Student: What surface does the binder cover? The target is a DUF4382 domain-containing protein from Halorhabdus, and the binder is an 86-residue minibinder.

Target sequence: MGSNTDPTRRTVLGTVGTGALVLVSGCGMLGRGTVTAQYMIEPVDGGGSLSDSEVDINGGSHAVDEFELEETTEIRYTVGVLSGPSIDAFLVEADNLDAIEAGEGFTAIDGSITLDAEVANVDGVELEAGSYALVIDNGDVEPENA

Starting binder: QRRRRRRRRQRLNIQFNPGNIGQIIDFLRYVSREFNDEESRQFMQAIEELVQRKDKLGPDTYKREITKLIIQFLRYIFRLRRRRRQ

In silico complex, binder last:
Amino acid sequence: MGSNTDPTRRTVLGTVGTGALVLVSGCGMLGRGTVTAQYMIEPVDGGGSLSDSEVDINGGSHAVDEFELEETTEIRYTVGVLSGPSIDAFLVEADNLDAIEAGEGFTAIDGSITLDAEVANVDGVELEAGSYALVIDNGDVEPENA
Amino acid sequence: QRRRRRRRRQRLNIQFNPGNIGQIIDFLRYVSREFNDEESRQFMQAIEELVQRKDKLGPDTYKREITKLIIQFLRYIFRLRRRRRQ
Repeated sequence: MGSNTDPTRRTVLGTVGTGALVLVSGCGMLGRGTVTAQYMIEPVDGGGSLSDSEVDINGGSHAVDEFELEETTEIRYTVGVLSGPSIDAFLVEADNLDAIEAGEGFTAIDGSITLDAEVANVDGVELEAGSYALVIDNGDVEPENA
Repeated sequence: QRRRRRRRRQRLNIQFNPGNIGQIIDFLRYVSREFNDEESRQFMQAIEELVQRKDKLGPDTYKREITKLIIQFLRYIFRLRRRRRQ
């Protein structure tokens, strides 16, 4: 029975800007299926999407897509669940990501929170220049201000 | 300091789950009639045809396809809305 493979084989990637890779780390939870979701993040005023991608999210896990803004920008996002259960979706300032990964309390951006949805559609959130992320959650985390 | 949002205050935060699909489709029918442009009508026609075939497609295929159409129509609506007039 010997196994000399690494004790954990996982790939954890942060996403930055357009075309960034999003990777979900985690194991499926009992009774909660894997989500396949399509999502898009874009400025309201055009100029092309910041992200337009598809992600698989195991039960009891979440996905993160990070982006940066050089100036105050009104952002919209859309998430659609192509298979699997409903999800929560919200935006955070990137400095919340360590707390999220540690299972600690965090705050989502006001006006960006959608809970228990198969389609989430946020019509626009004004964000100052800075670093942010879209979080798509499959039963793992909940912002304190939800 | 609180800011006042005057006449652009229509947010389109939409959730679709099994219990409210009819409400979302009714909303999209209303939008299609209000815009009354060829592409909105084509989106709505595709949605209606998919709904009619729901039982033949099965639940997984139906969910995937109706979600794609709803998302595409919502993205189109965002690009046409008066928010672009700011």

Tutor: It covers a face of beta strands and adjoining loops, where small and hydrophobic residues mix with acidic ones. The binder's fourth helix lies across target Gly80, Leu82 and Val119, while its first helix makes backbone hydrogen bonds with target Glu118, Val119 and Asn121. All structures and outcomes here are computed predictions about the interface, not measurements. Each candidate is compared with its parent, the best design so far, and substitutions always refer to the binder.

Student: Is L74T with R75Y likely to harm binding?

Tutor: Yes, it is predicted to be harmful. On the fourth helix, Thr74 meets target Asn121 more closely than leucine does. Tyr75 keeps arginine's contact with target Met40 and adds a hydrogen bond to target Glu42. However, binder Arg81 loses its salt bridge to target Asp123. Giving up charge attraction on an acidic surface may be the cost, though neither substitution can be blamed alone.

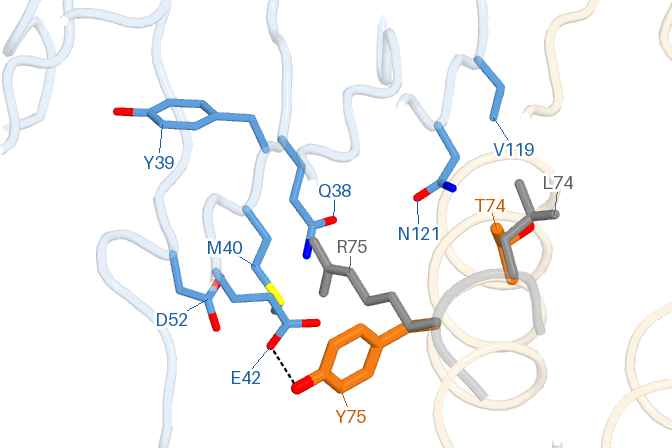
R75Y and L74T, with old side chains gray, new ones orange and target residues blue, including Met40, Glu42 and Asn121. In every panel, a dashed line is a polar contact in that particular model; the text follows the consensus of the predictions, so the two can differ.

Student: Is the K68R candidate an improvement over the parent?

Tutor: Yes, a predicted improvement, and it becomes the parent. Both side chains rest against target Leu82. Elsewhere, binder Arg11 gains a salt bridge to target Glu74, and binder Ile71 loses contact with target Thr78. Arginine keeps the positive charge, but its own contacts do not explain the gain.

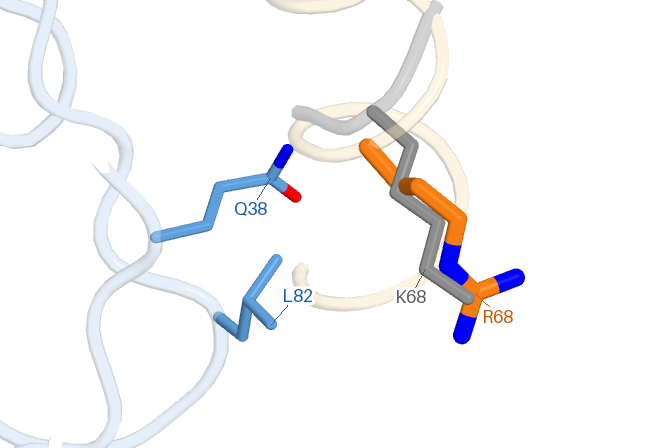
K68R with target Gln38 and Leu82.

Student: How does Q15V with K63R look for binding?

Tutor: Poor; predicted binding deteriorates. In the first helix, Gln15 hydrogen-bonds to the backbone of target Leu115. Valine touches target Thr114 and Ala117, but its side chain cannot make that bond. Binder Arg63 preserves lysine's links to target Gly84 and Glu118, so the missing hydrogen bond is a plausible cause, though not an isolated one.

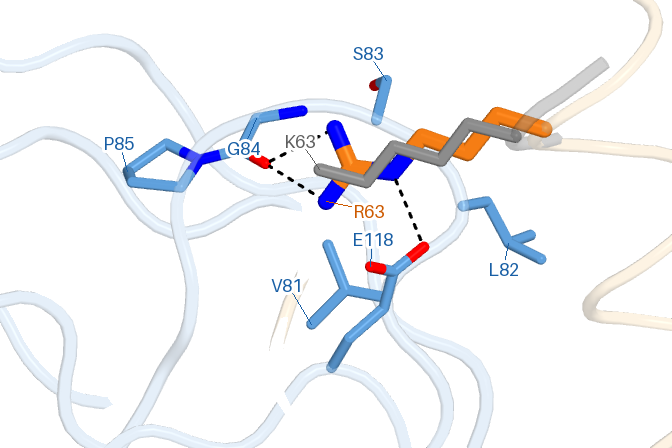
K63R with target Ser83, Gly84 and Glu118.

Student: Are L12I and P18E together likely to hurt?

Tutor: Yes, weaker binding is expected. Binder Ile12 retains the backbone hydrogen bonds to target Asn121 and Asp123 but loses leucine's packing against the latter. In the loop after the first helix, Glu18 touches target Glu118 as proline does, but brings two negative charges together. Either the repulsion or the lost packing could contribute.

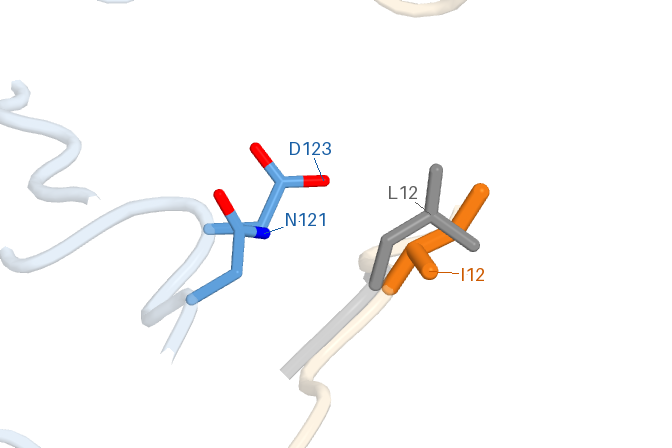
L12I with target Asn121 and Asp123.

Student: Does P18M with R64K improve on the parent?

Tutor: No, it is predicted to be on par, so the parent stays. Binder Met18 adds a backbone hydrogen bond to the existing contact with target Glu118, and binder Lys64 leans on target Leu82 as arginine does. Gains may be offset by losses, including binder Thr67's hydrogen bond to target Val81.

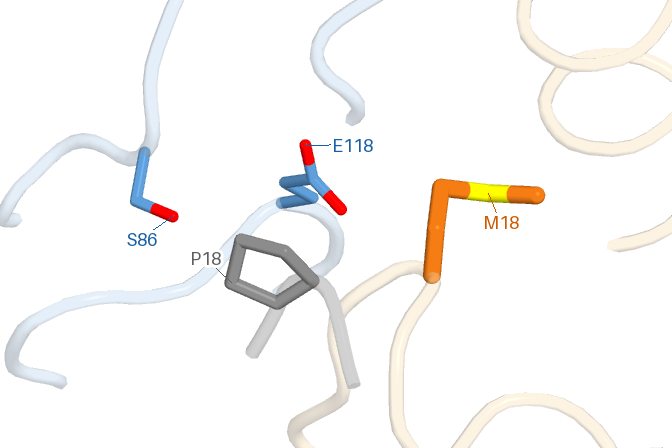
P18M with target Ser86 and Glu118.

Student: How does K63Q look?

Tutor: Unremarkable, with predicted binding about unchanged, and it is not kept here. On the fourth helix, lysine forms a salt bridge with target Glu118 and a hydrogen bond to the backbone of target Gly84. Glutamine hydrogen-bonds to both and also to the backbone of target Val81, perhaps compensating for the lost charge.

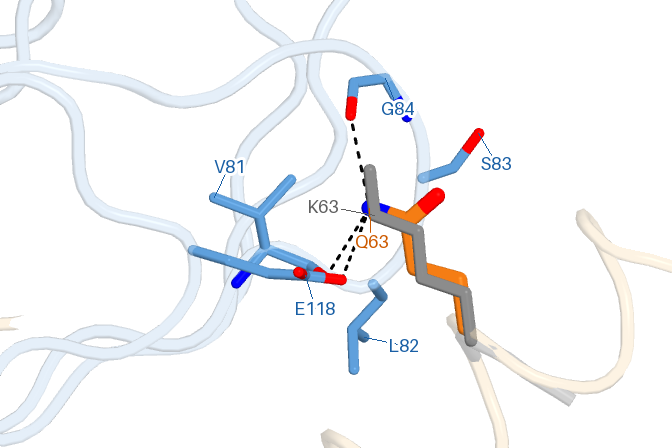
K63Q with target Val81, Gly84 and Glu118.

Student: Is P18N likely to be harmful?

Tutor: No, the prediction is neutral, and the parent stays. Proline sits against target Glu118, whereas asparagine only grazes that loop. The binder shifts: its Gly19 pairs backbones with target Glu118 and Val119, and its Ile21 also bonds to Glu118, while its Arg11 and Leu12 lose polar contacts. One attachment seems to replace another of similar worth.

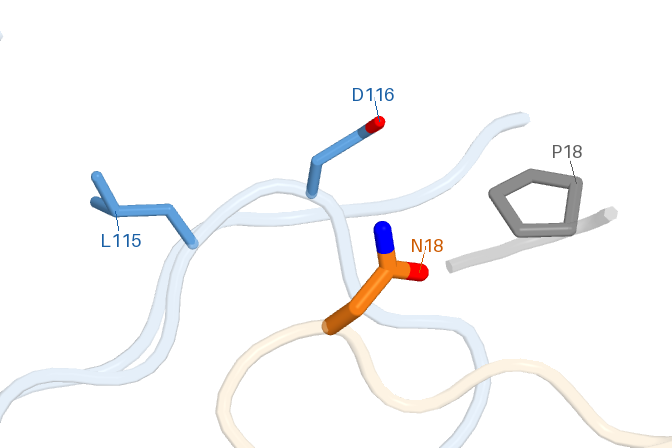
P18N with target Leu115 and Asp116, the old binder overlaid on the new pose.

Student: Is R64V an improvement?

Tutor: No, it is a predicted step backward. Valine still touches target Leu82, and the binder even gains contacts elsewhere, so the contacts do not explain the decline. Possibly the positive charge matters, or beta-branched valine suits the helix less well.

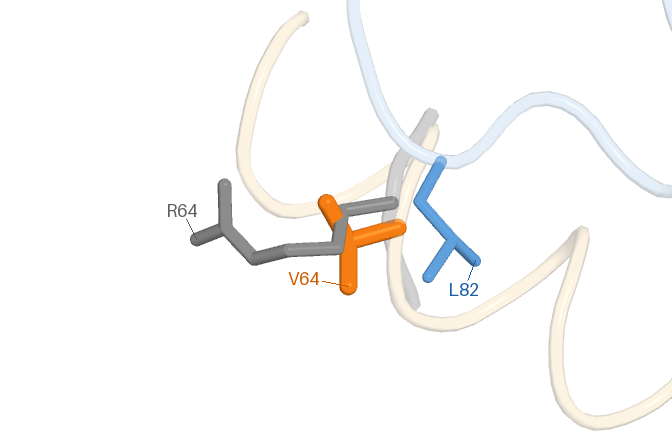
R64V with target Leu82.

Student: How does I71G look for binding?

Tutor: Very poor; predicted binding deteriorates sharply. Ile71, midway along the binder's fourth helix, covers target Gly80, and with glycine there the binder cannot be placed reliably. A glycine in a target strand leaves room for a bulky partner. Removing that partner probably leaves a gap and also loosens the helix.

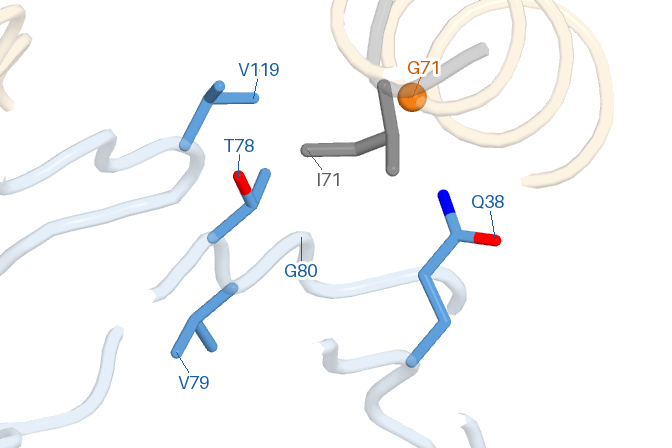
I71G with target Thr78, Gly80 and Val119.

Student: Is G19T likely to harm binding?

Tutor: No, it is predicted to be beneficial, and it joins K68R in the parent. The binder's loop glycine has no lasting contact, but threonine nestles against target Ala117 and pairs backbones with target Glu118 and Val119. The pose shifts, bringing binder Ile21 onto target Glu118 while binder Arg11 and Leu12 lose polar contacts. P18N makes a similar exchange without a gain, so threonine's packing or lower flexibility may make the difference.

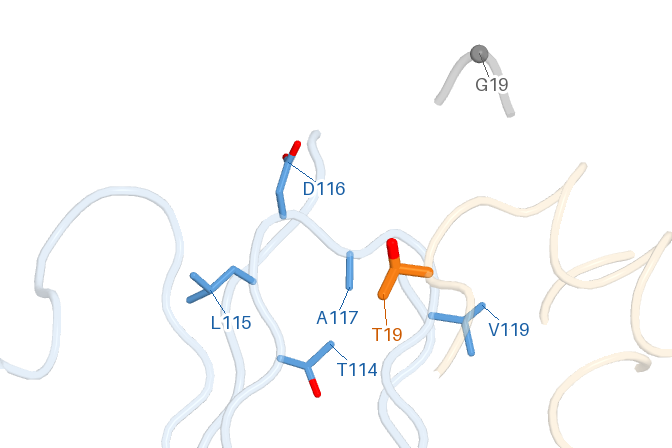
G19T with target Thr114, Ala117 and Val119, the old binder overlaid on the new pose.

Student: Does K63Q with F78Q improve on that parent?

Tutor: Yes, predicted binding improves, and both are carried forward. Binder Gln63 keeps the hydrogen bond to target Gly84, adds one to the backbone of target Val81, and touches target Leu82 and Ser83. Farther along the helix, Gln78 stays against target Arg76 but replaces phenylalanine's packing on target Val44 with a hydrogen bond to its backbone. Amides seem well suited to these exposed backbone groups. K63Q alone is neutral in an earlier parent, but the pose differs, so the credit cannot be divided.

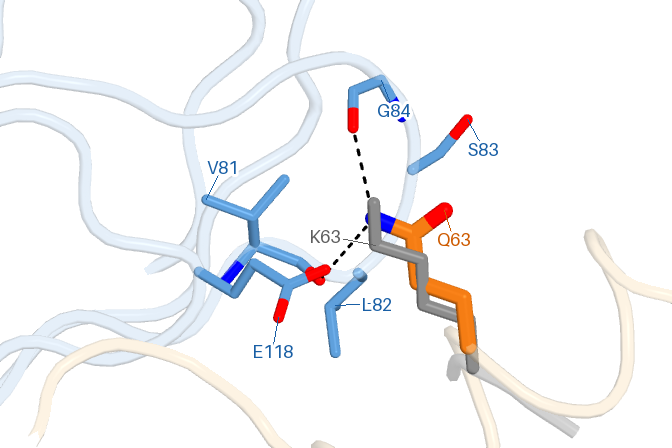
K63Q with target Val81, Leu82, Ser83 and Gly84.

Student: How do N17K and E48R look together?

Tutor: Unremarkable, with computed binding about the same, so neither is kept. In the binder's loop, Asn17 skims target Thr114 and Asn121, and lysine just brushes target Gly111 and Ile113. Position 48, on the third helix, has no persistent target contact with either side chain.

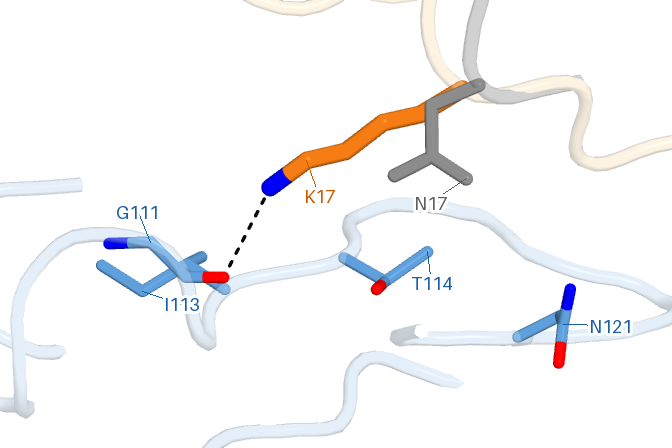
N17K with target Gly111, Ile113, Thr114 and Asn121.

Student: Is P18A likely to be harmful?

Tutor: Yes, the predicted harm is large. Proline hardly reaches target Val119, while alanine forms a backbone hydrogen bond with it. But the binder shifts, and its Thr19 and Ile21 lose their backbone bonds to the target's Glu118 and Val119 segment. In this parent, proline's rigid ring may hold the loop in register.

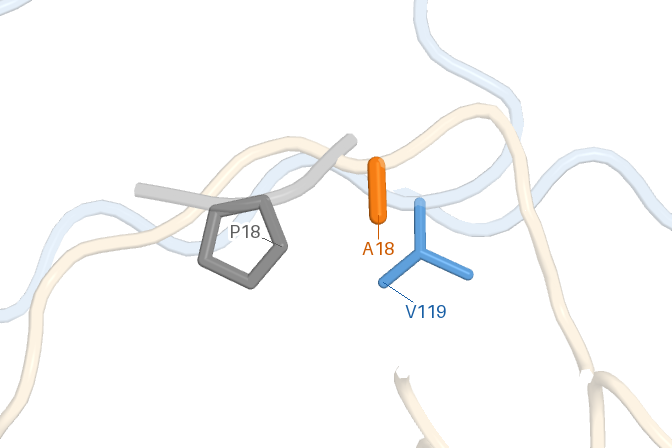
P18A with target Val119.

Student: Is N17K with P18A an improvement over the parent?

Tutor: No, it is a predicted step backward, though smaller than with P18A alone. Both binder loop positions go from glancing contacts to no consistent ones. This fits a shaping role for proline, but the contacts do not show why lysine softens the loss.

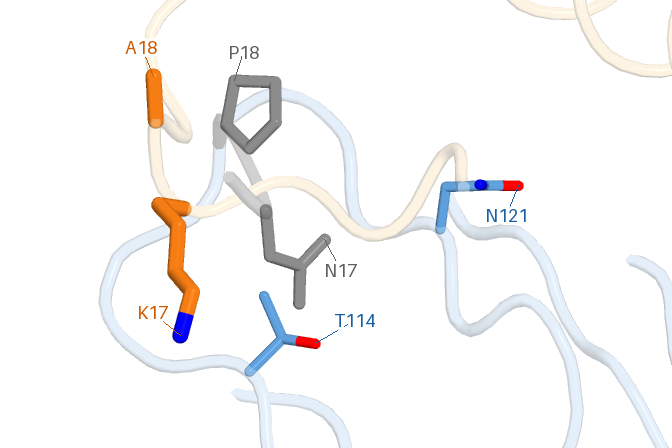
N17K and P18A with target Thr114 and Asn121.

Student: How does R64S look?

Tutor: Poor; modelled binding weakens. Arginine's packing against target Leu82 gives way to a backbone hydrogen bond with the same residue. Since valine also does worse, while lysine is tolerated alongside P18M, this position seems to prefer a long, positive side chain.

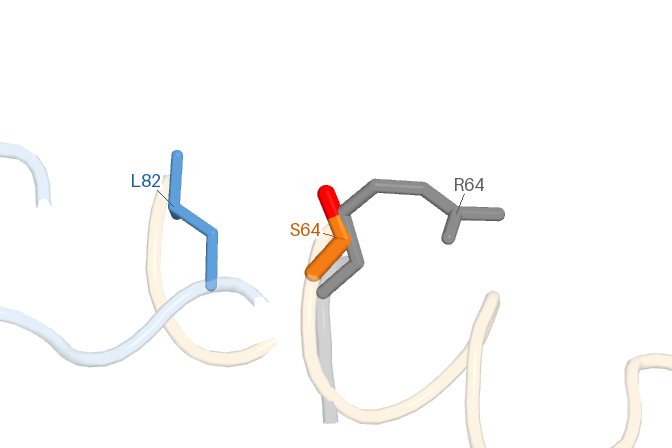
R64S with target Leu82.

Student: Is R64I with L74T likely to hurt binding?

Tutor: Yes, it is predicted to hurt greatly. Binder Ile64 still touches target Leu82, and binder Thr74 still touches target Asn121, but the pose moves and binder Arg75 loses its salt bridge to target Asp52. Two added beta-branched residues may unsettle the fourth helix, though their separate shares are unknown.

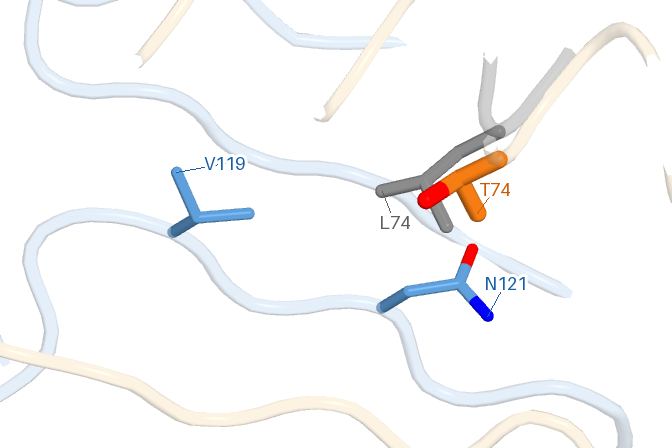
L74T with target Val119 and Asn121.

Student: Does I14V improve on the parent?

Tutor: No, it is predicted to be on par and is not kept. In this pose, neither side chain at this first-helix position holds a contact with the target, which probably explains why trimming it matters little.

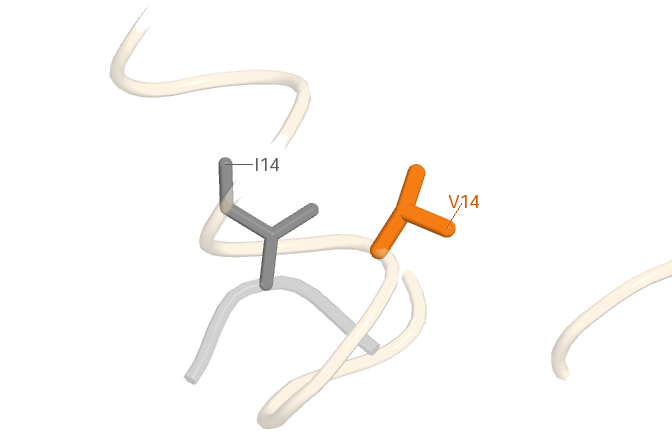
I14V, with no target residue near enough to be drawn.

Student: Which design comes out best overall?

Tutor: The one carrying G19T, K63Q, K68R and F78Q. Its predicted binding is far better than the starting binder's, and its interface is modelled with confidence.

Final binder: QRRRRRRRRQRLNIQFNPTNIGQIIDFLRYVSREFNDEESRQFMQAIEELVQRKDKLGPDTYQREITRLIIQFLRYIQRLRRRRRQ

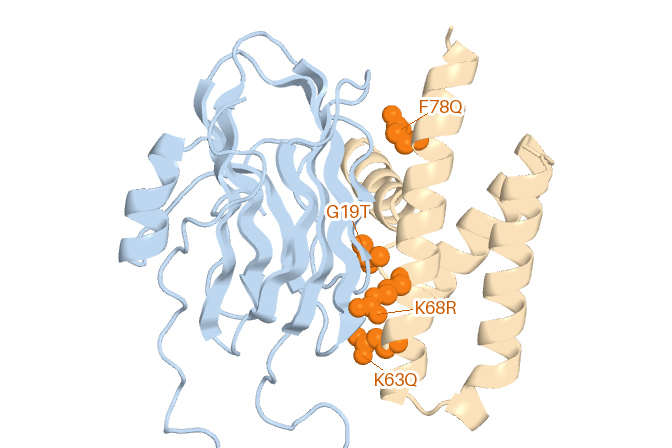
The whole final complex, with the target pale blue, the binder pale orange and side chains that differ from the start as orange spheres.

Student: So what does this target want from a binder?

Tutor: The predictions favor a helix with a hydrophobic center lying across the strands. Binder Ile71 supplies bulk over target Gly80, binder Ile70 and Ile24 cover target Val119, and binder Leu74 meets target Asn121. Around them, they favor polar side chains that bond to exposed backbone: binder Gln63 and Thr67 at target Val81, and binder Gln78 at target Val44.

Long, positive side chains suit the rim. Binder Arg64 and Arg68 lie against target Leu82, and binder Arg68, Arg75, Arg81 and Arg85 pair with target Glu54, Asp52, Asp123 and Asp45, respectively. A second anchor comes from binder Thr19, which pairs backbones with target Glu118 and Val119, apparently supported by binder Pro18.

On the binder, the predictions argue against glycine at 71, short or beta-branched residues at 64, and alanine at 18 once Thr19 is present. Threonine at 74 and a negative charge beside target Glu118 also look unfavorable, though that evidence comes only from paired substitutions.